Tuning a minibinder against a CopG family protein

The starting design is a 76-residue minibinder with three strands and a long helix. Its target is a ribbon-helix-helix protein of the CopG family, from Pseudomonadota. The binder's first strand pairs with the target's strand, while its helix and other strands lie against the target's helices.

Target sequence: MKRPKDETLSIRTSRDIKQLLRIAAERERRSIASMIEVLILKYAQEQGLQAEAPLEEETKKGKGSDGTH

Starting binder sequence: SEEDEDYFKIKITEEDGTVTATIYLITGGDTTTEVTISVKVKSPEQRRRFIRAVRRAVEELIALAEEAARRRRLLN

Predicted starting complex, target first:
């Protein structure tokens, strides 16, 4: 049973895409994850949306080491 | 063979007006990469726009990978 608004999409690609992506990542000096993020943020912005990377939530809560002072 | 194809799986979830896309790269039945991006939406249309942006980003990534592979072959 899945949540009511969940959707799943699949995009087929070439066999061995993982190796092809590694080559591209080396040329861009980025991780595969970073390349995906950058492209999603770019195209979301073109659609007039404010997309968020996953990192911002952790840093705001990250004052946990301050709990003793 | 079609069962051996690699593909991107994109899972879309929504909670409190925030739509989250999780992108997985599936190779040989294994998940090898996972990315999560969120956007606040105010309408079903904005949700559709976000999903369209995610699909386009993945398609562009595939194109970039194929181009990089072609250039590497030429350098060898």
């Amino acid at each position: 049973m899945k949540r009511p608004k969940d959707e799943t999409l699949s995009i087929r690609t070439s066999r061995d895409i993982k190796q092809l992506l590694r080559i591209a990542a080396e040329r861009e000096r980025r991780s595969i994850a970073s390349m995906i993020e950058v492209l999603i943020l770019k195209y979301a912005q073109e659609q007039g949306l404010q997309a968020e990377a996953p990192l911002e939530e952790e840093t705001k809560k990250g004052k946990g080491s301050d709990g003793t002072h | 063979s079609e069962e051996d194809e690699d593909y991107f799986k994109i899972k879309i979830t929504e909670e409190d007006g925030t739509v989250t896309a999780t992108i997985y790269l599936i190779t040989g039945g294994d998940t090898t990469t996972e990315v999560t991006i969120s956007v606040k939406v105010k309408s079903p249309e904005q949700r559709r726009r976000f999903i369209r942006a995610v699909r386009r980003a993945v398609e562009e990534l595939i194109a970039l990978a194929e181009e990089a592979a072609r250039r590497r072959r030429l350098l060898n």

Along the first strand, binder Asp6, Phe8, Ile10 and Ile12 form backbone hydrogen bonds with target Thr13, Ile11, Leu9 and Glu7, respectively. On the helix, binder Ala57, Leu61 and Ala65 face a largely hydrophobic target surface that includes Leu21, Met35, Ile36, Leu39 and Ile40. Salt bridges join binder Glu14, Arg47 and Arg56 to target Lys5, Glu7 and Glu46.

All structures here are computed, and each effect on binding reflects how a structure prediction model judges the interface, with nothing measured. Every trial is made from, and compared with, the best design so far.

Trial 1 makes E34L on the third strand, which is predicted to stabilize the complex. The glutamate has no consistent partner, whereas the leucine rests against target Ile32. Pairing two hydrophobic side chains plausibly outweighs the few contacts lost elsewhere, such as that of binder Val35 with target Ala33. E34L is carried forward.

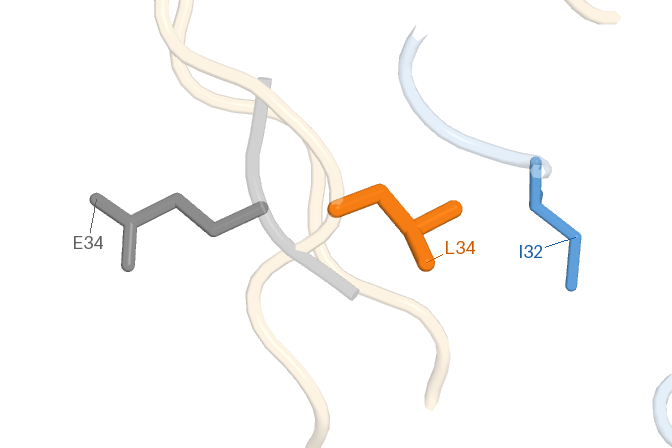
E34L beside target Ile32, with the old side chain in gray, the new one in orange and the target in blue. Only one of the repeated predictions is pictured each time, with dashes for its possible hydrogen bonds; a bond that most other predictions lack is treated as absent in the text.

Trial 2 tries Q46E on the helix, and predicted binding is about the same. Glutamine and glutamate are similar in shape, and both lie against target Leu49, so this design seems to tolerate the added charge. Gln46 stays.

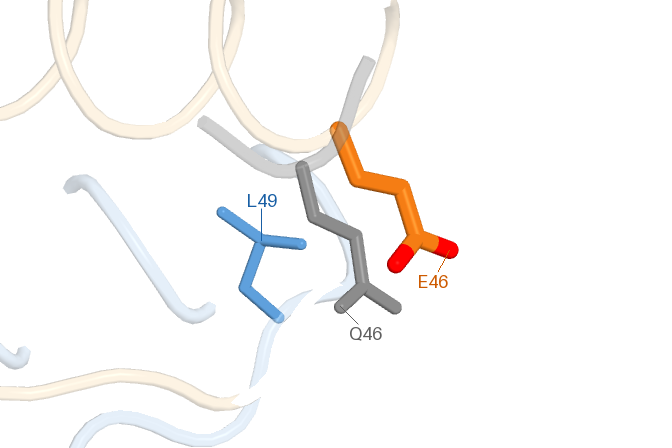
Q46E next to target Leu49.

Trial 3 combines L34Q and I37L on the third strand, for a predicted loss. The polar Gln34 gives up the contact with target Ile32. Leu37 keeps the isoleucine's target partners, Glu37 and Ile40, and adds Leu41. Losing the hydrophobic pair from trial 1 is a reasonable explanation, although the two mutations are not separated. Neither is kept.

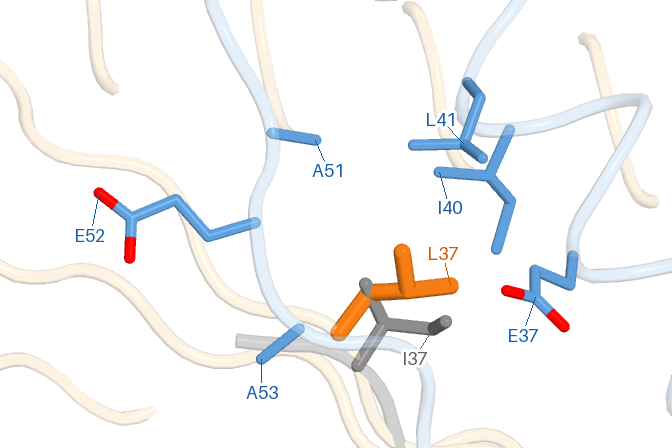
I37L among target Glu37, Ile40 and Leu41.

Trial 4 brings together K9P on the first strand and L64M, A68V and R72L on the helix, and is predicted to bind much more weakly. Pro9 loses the lysine's contact with target Thr8, Met64 reaches target Met35, and Val68 trades target Ile23 and Ala24 for Leu20. Leu72 retains neither the arginine's packing against target Ile23 nor its salt bridge to target Glu26. A poorer fit at this end of the helix may contribute, but no single mutation can be blamed. All four are dropped.

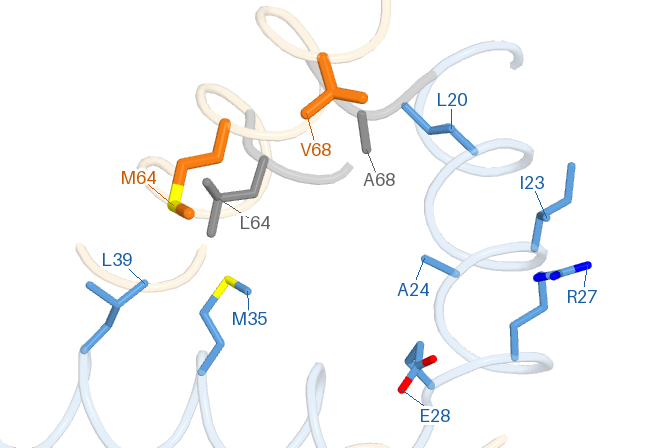
A68V and L64M with target Leu20, Ile23, Ala24 and Met35.

Trial 5, V35L on the third strand, leaves predicted binding essentially unchanged. The longer side chain still meets target Ile36 and also reaches target Glu37, which binder Ile37 stops touching. This looks like an even exchange, and Val35 remains.

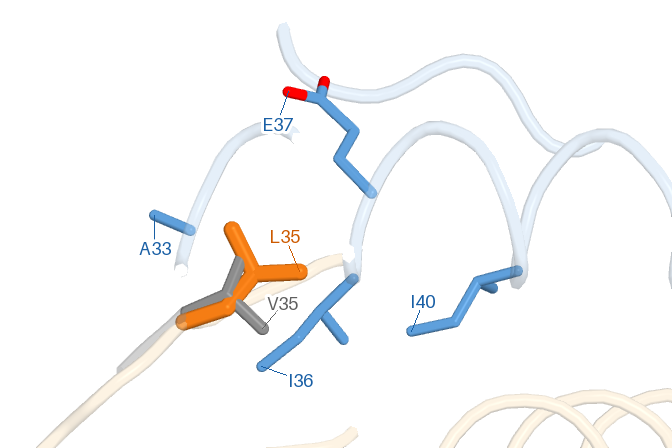
V35L near target Ala33, Ile36, Glu37 and Ile40.

Trial 6 pairs D6G on the first strand with I37V on the third, and the design is predicted to bind more tightly. Gly6 preserves the backbone pairing with target Thr13 but loses the aspartate's packing and hydrogen bond with target Ile17. Val37 holds on to target Ile40 and releases target Glu37, while binder Arg71 picks up packing against target Arg27. The mutated positions only shed contacts, so the gain has no clear explanation. Both mutations are carried forward.

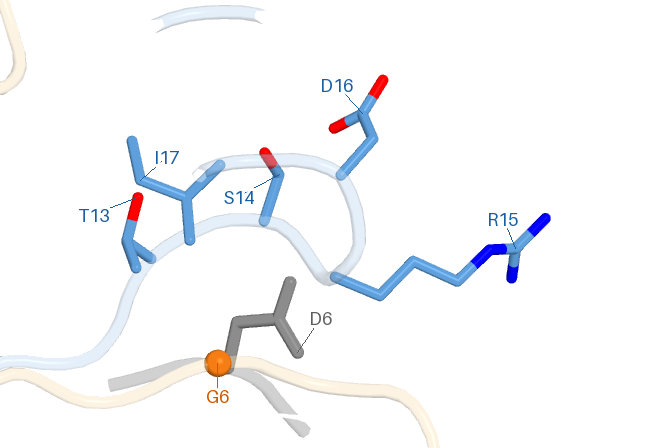
D6G alongside the target segment from Thr13 to Ile17.

Trial 7 introduces Y7Q on the first strand, with no appreciable change in predicted binding. The tyrosine's packing against target Arg12 gives way to a hydrogen bond from glutamine to target Ser10. One interaction may simply compensate for the other. Tyr7 is retained.

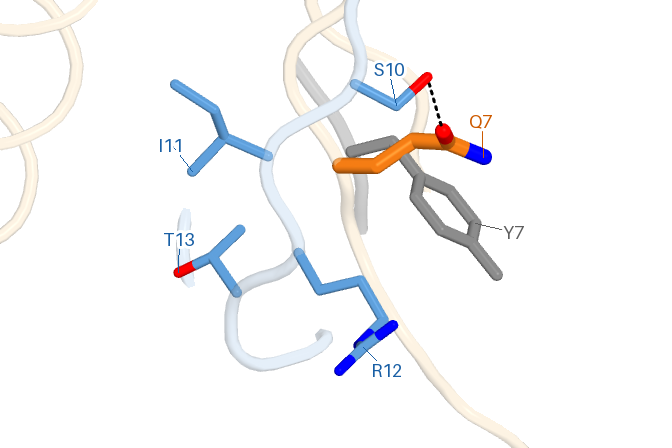
Y7Q across from target Ser10, Ile11, Arg12 and Thr13.

Trial 8 makes I62L on the helix and is predicted to destabilize the complex. Leucine keeps the contact with target Thr13 and adds target Ile17, and binder Phe8 gains target Leu21. These contacts do not account for the loss, a reminder that touching more residues need not mean a better fit. Ile62 stays.

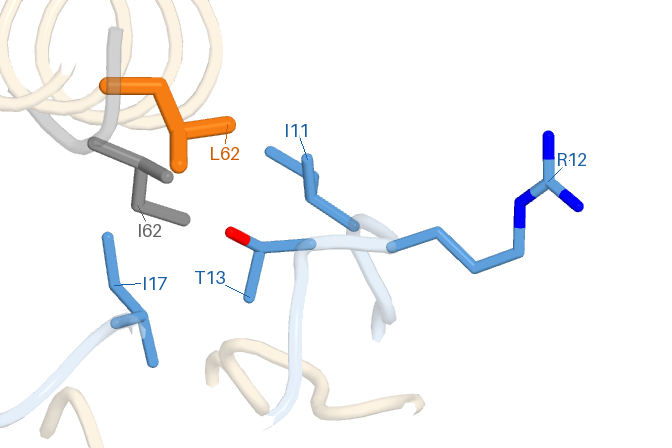
I62L near target Ile11, Thr13 and Ile17.

Trial 9 combines T36F on the third strand with A69V on the helix, and is predicted to bind more weakly. Either side chain at position 36 only grazes target Ala53 and Pro54. Val69 keeps the alanine's contact with target Leu20 and adds target Ile23. The cost might come from an aromatic ring with little to cover, or from valine's lower preference for helices. Both mutations are discarded.

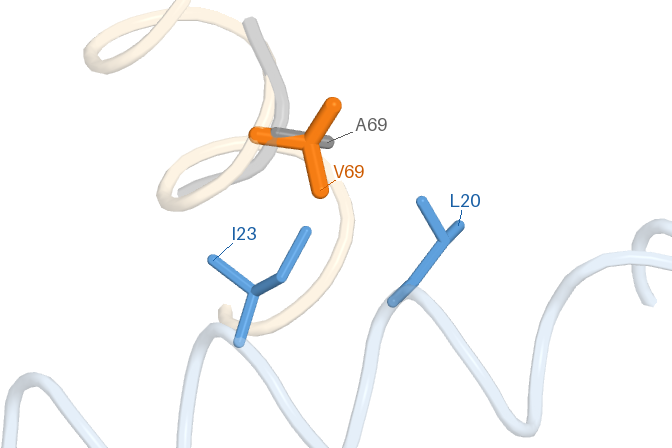
A69V facing target Leu20 and Ile23.

Trial 10 makes E2D, K11M, L61F and A68M, giving a large predicted loss. Position 2, in the opening loop, and position 11, on the first strand, have little or no contact before or after. On the helix, Phe61 keeps the leucine's target partners, Leu21, Met35 and Ile36, and extends to Ile32. Met68 loses the alanine's fit against target Ile23 and Ala24. Extra bulk on this helix face is a plausible cause, though the trial cannot say at which position. Nothing is kept.

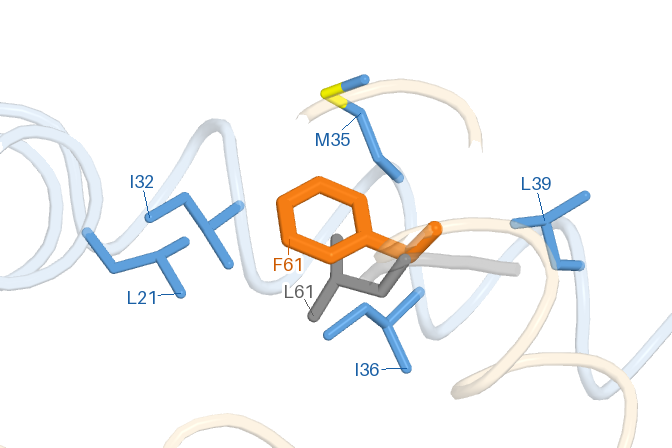
L61F among target Leu21, Ile32, Met35, Ile36 and Leu39.

Trial 11 makes K9P, T27S, E60T and L64M, giving a predicted gain. Pro9 again leaves target Thr8. On the second strand, Ser27 hydrogen bonds to the backbone of target Arg15, which the threonine only brushes. On the helix, Thr60 keeps the glutamate's contact with target Leu39 and adds both packing and a hydrogen bond with target Tyr43. Met64 lies against target Glu28, whereas the leucine hardly engages the target.

Threonine's methyl and hydroxyl groups are a sensible match for a tyrosine, and the new hydrogen bonds may help, but the credit belongs to the set. K9P and L64M also appear in trial 4, so a losing combination can contain mutations that are acceptable in other company. All four are carried forward.

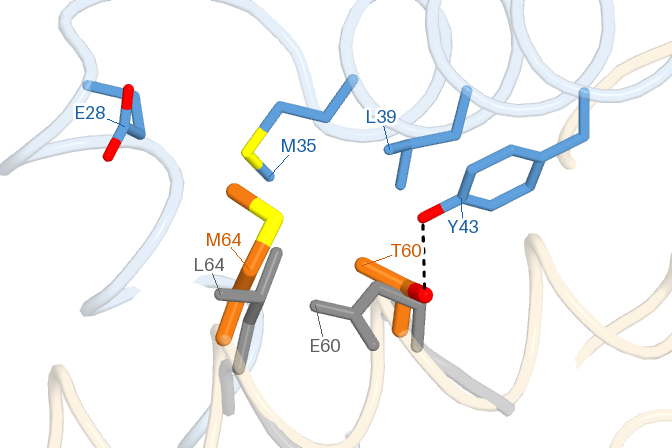
E60T and L64M with target Glu28, Met35, Leu39 and Tyr43.

Trial 12 pairs V35T with L61F and is predicted to destabilize the complex greatly. Thr35 hydrogen bonds to target Glu37 but loses the valine's contact with target Ile36. Phe61 adds target Ile32 and Leu39 to the leucine's partners, and the salt bridge from binder Glu14 to target Lys5 disappears. L61F is common to this loss and that of trial 10, though neither isolates it. The pair is dropped.

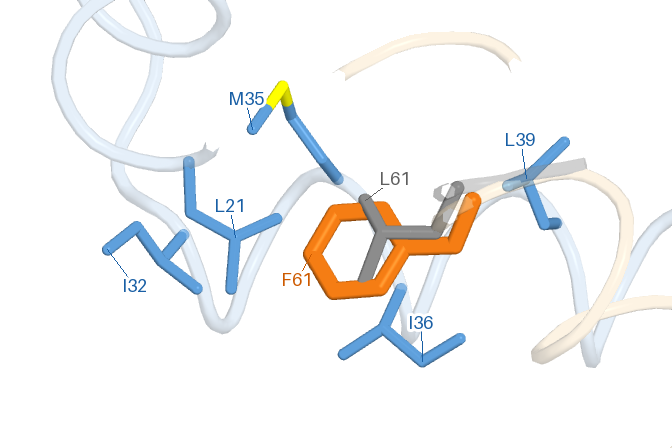
L61F and the surrounding target residues, including Ile32 and Leu39.

Trial 13 returns to Q46E, and the result is a large predicted loss. Residue 46 still touches target Leu49, but distant contacts shift: binder Gly6 loses its backbone bond to target Ser14, binder Phe8 leaves target Ile17, and binder Glu14 loses its salt bridge. The local contact does not explain the contrast with trial 2, which suggests that the effect depends on the mutations adopted since. Gln46 stays.

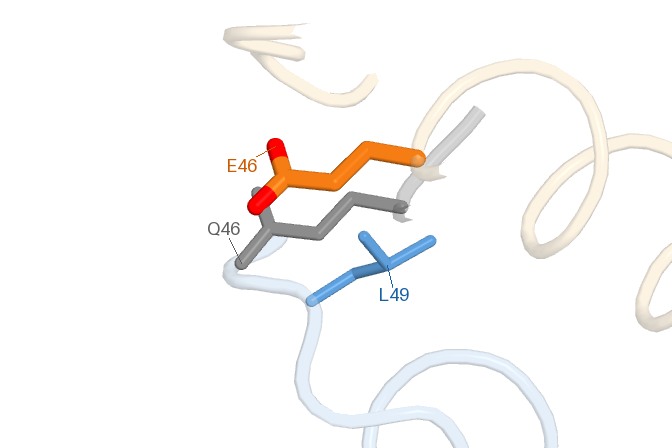
Q46E shown with target Leu49.

Trial 14 combines V35T with L75I, and predicted binding holds roughly steady. Thr35, close to valine in shape, keeps target Ile36 and Glu37 and adds a hydrogen bond to the latter. Position 75, near the end of the helix, has no lasting contact either way. Neither mutation is adopted, but the result makes V35T a less likely cause of the loss in trial 12.

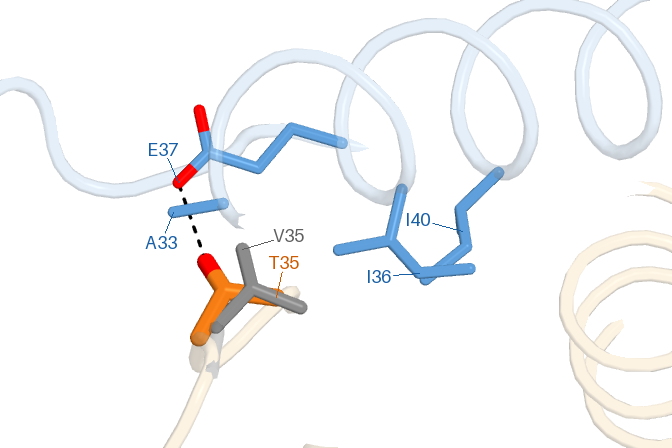
V35T beside target Ile36 and Glu37.

Trial 15 makes D4G in the opening loop, and the design is predicted to bind more weakly. Asp4 rests against target Arg15, which glycine only skims, and the backbone bond between binder Gly6 and target Ser14 is lost too. An acidic side chain near the arginine may help position the loop, while glycine would leave it more flexible. Asp4 is retained.

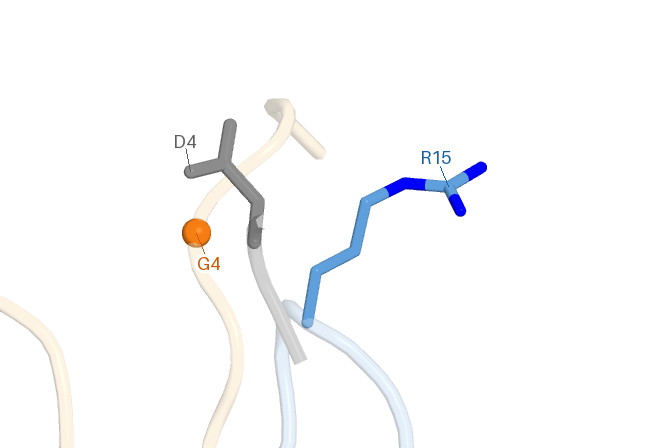
D4G next to target Arg15.

Trial 16 tests L61F alone, and it is predicted to destabilize the complex greatly. The ring touches the leucine's target partners plus Ile32. Elsewhere the helix gains contacts, but binder Gly6 and Ser27 lose their hydrogen bonds to target Ser14 and Arg15, and binder Phe8 leaves target Ile17. This mutation is therefore enough for a large loss, perhaps because the larger, more rigid side chain fits only by disturbing other parts of the interface. Leu61 stays.

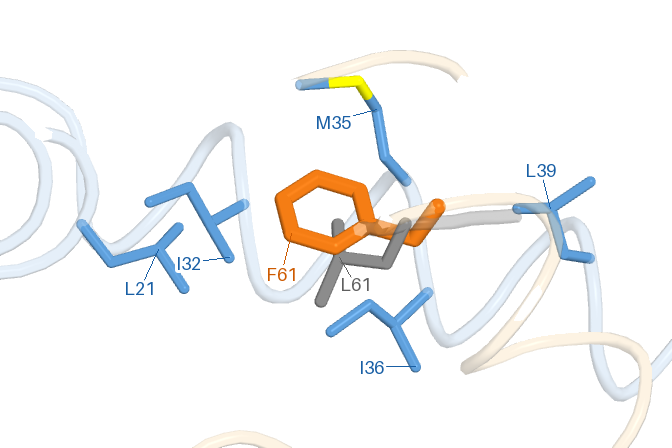
L61F against target Leu21, Ile32, Met35 and Ile36.

Trial 17 makes I10Q, A57W, I62T and A69V, and is predicted to bind far more weakly. The variant cannot be placed reliably on the target, so its contacts are unknown. In the best design so far, binder Ile10 meets target Leu9, Ala57 sits against target Leu39, Ile40 and Tyr43, Ile62 touches target Thr13, and Ala69 touches target Leu20. Making two hydrophobic residues polar while enlarging two alanines could spoil the fit in several ways. None is kept.

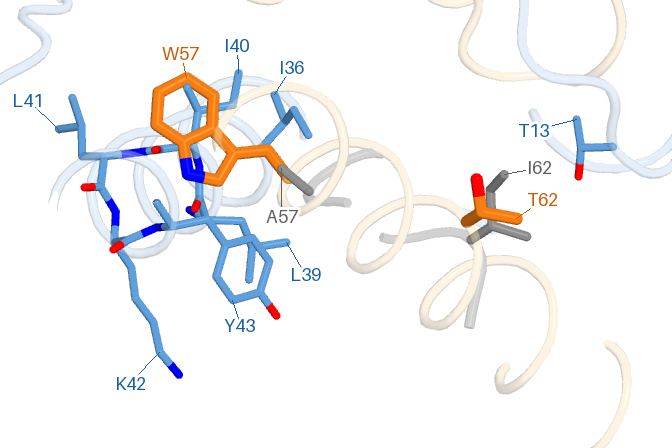
A57W and I62T, overlaid on the earlier design's pose, with target Thr13, Leu39, Ile40 and Tyr43.

Trial 18 joins Y7E to L61F, for a large predicted loss. Binder Glu7 packs and hydrogen bonds with target Ser10, where the tyrosine makes only glancing contact. Phe61 again reaches target Ile32, and binder Gly6 and Phe8 lose the same contacts as in trial 16. The new polar bond evidently does not offset the phenylalanine, and both mutations are dropped.

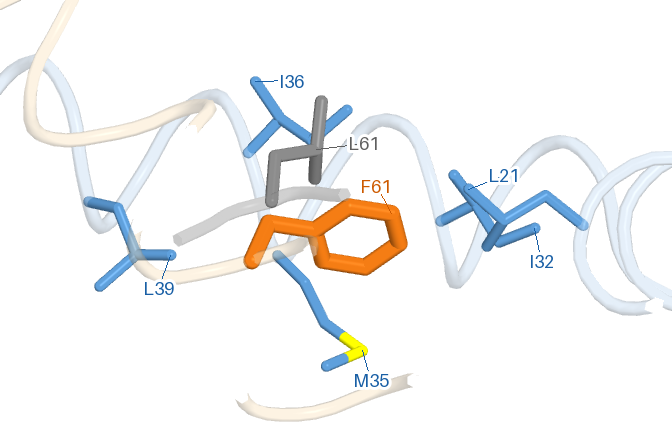
L61F near target Ile32, Met35, Ile36 and Leu39.

Trial 19 combines E3N with L61F and is predicted to bind much more weakly. Loop position 3 has no regular target partner as either residue. Phe61 adds target Ile32 as before, while the losses include binder Arg56's salt bridge to target Glu46 and binder Met64's contact with target Glu28. Given trial 16, L61F is the likely cause, and neither mutation is kept.

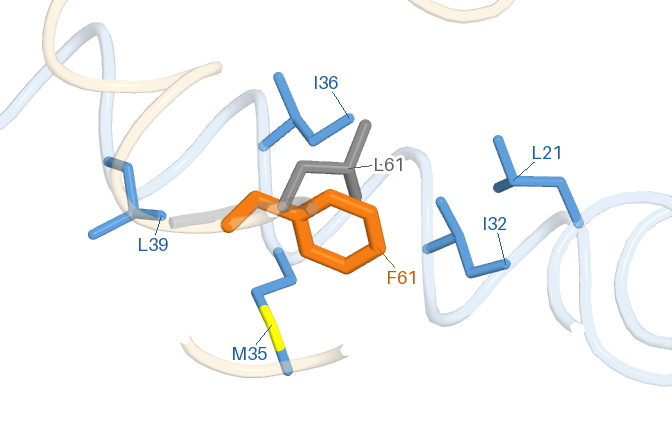
L61F with target Leu21, Ile32, Met35 and their neighbors.

The overall best design is the one from trial 11, carrying D6G, K9P, T27S, E34L, I37V, E60T and L64M. It is predicted to bind far more tightly than the starting design, and its interface is modelled with confidence.

Final binder sequence: SEEDEGYFPIKITEEDGTVTATIYLISGGDTTTLVTVSVKVKSPEQRRRFIRAVRRAVETLIAMAEEAARRRRLLN

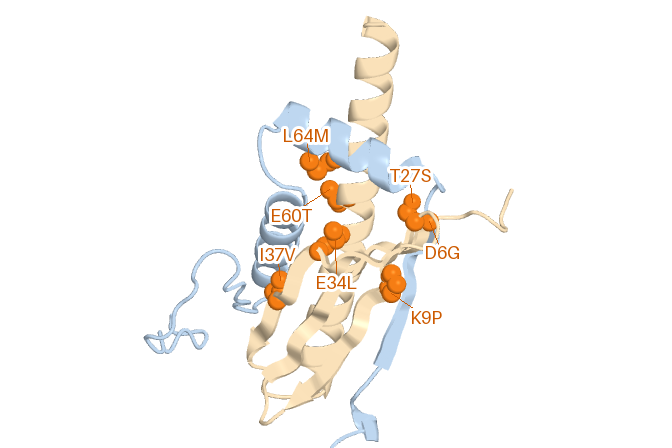
The whole final complex, with the target in pale blue, the binder in pale orange and the side chains that differ from the start as orange spheres.

For this target, the predictions favor a binder that pairs with the exposed strand and covers the hydrophobic surface of the helices. Binder positions 6, 8, 10 and 12 supply the backbone pairing, with hydrophobic side chains at 8 and 10 packing alongside. On the helix, the favored pattern is Leu61 against target Leu21, Met35 and Ile36, isoleucine at 62, and small alanines at 57, 65, 68 and 69. On the third strand, a hydrophobic residue at 34 facing target Ile32 is the one gain traced to a single mutation, while position 35 appears to tolerate valine, leucine or threonine.

Around this core, the predictions favor keeping binder Asp4 beside target Arg15 and, in the final design, neutral glutamine at 46. That design also has hydrogen bonds from Ser27 and Thr60 and salt bridges from Glu5, Glu14, Arg47, Arg56 and Arg72, though their individual worth is untested. The clearest thing to avoid is phenylalanine at 61. Leucine at 62 and glycine at 4 are also predicted to weaken binding, and larger residues at 57, 68 or 69 appear only in losing combinations. Across these predictions, keeping a side chain that already fits often serves better than swapping it for one that touches more of the target.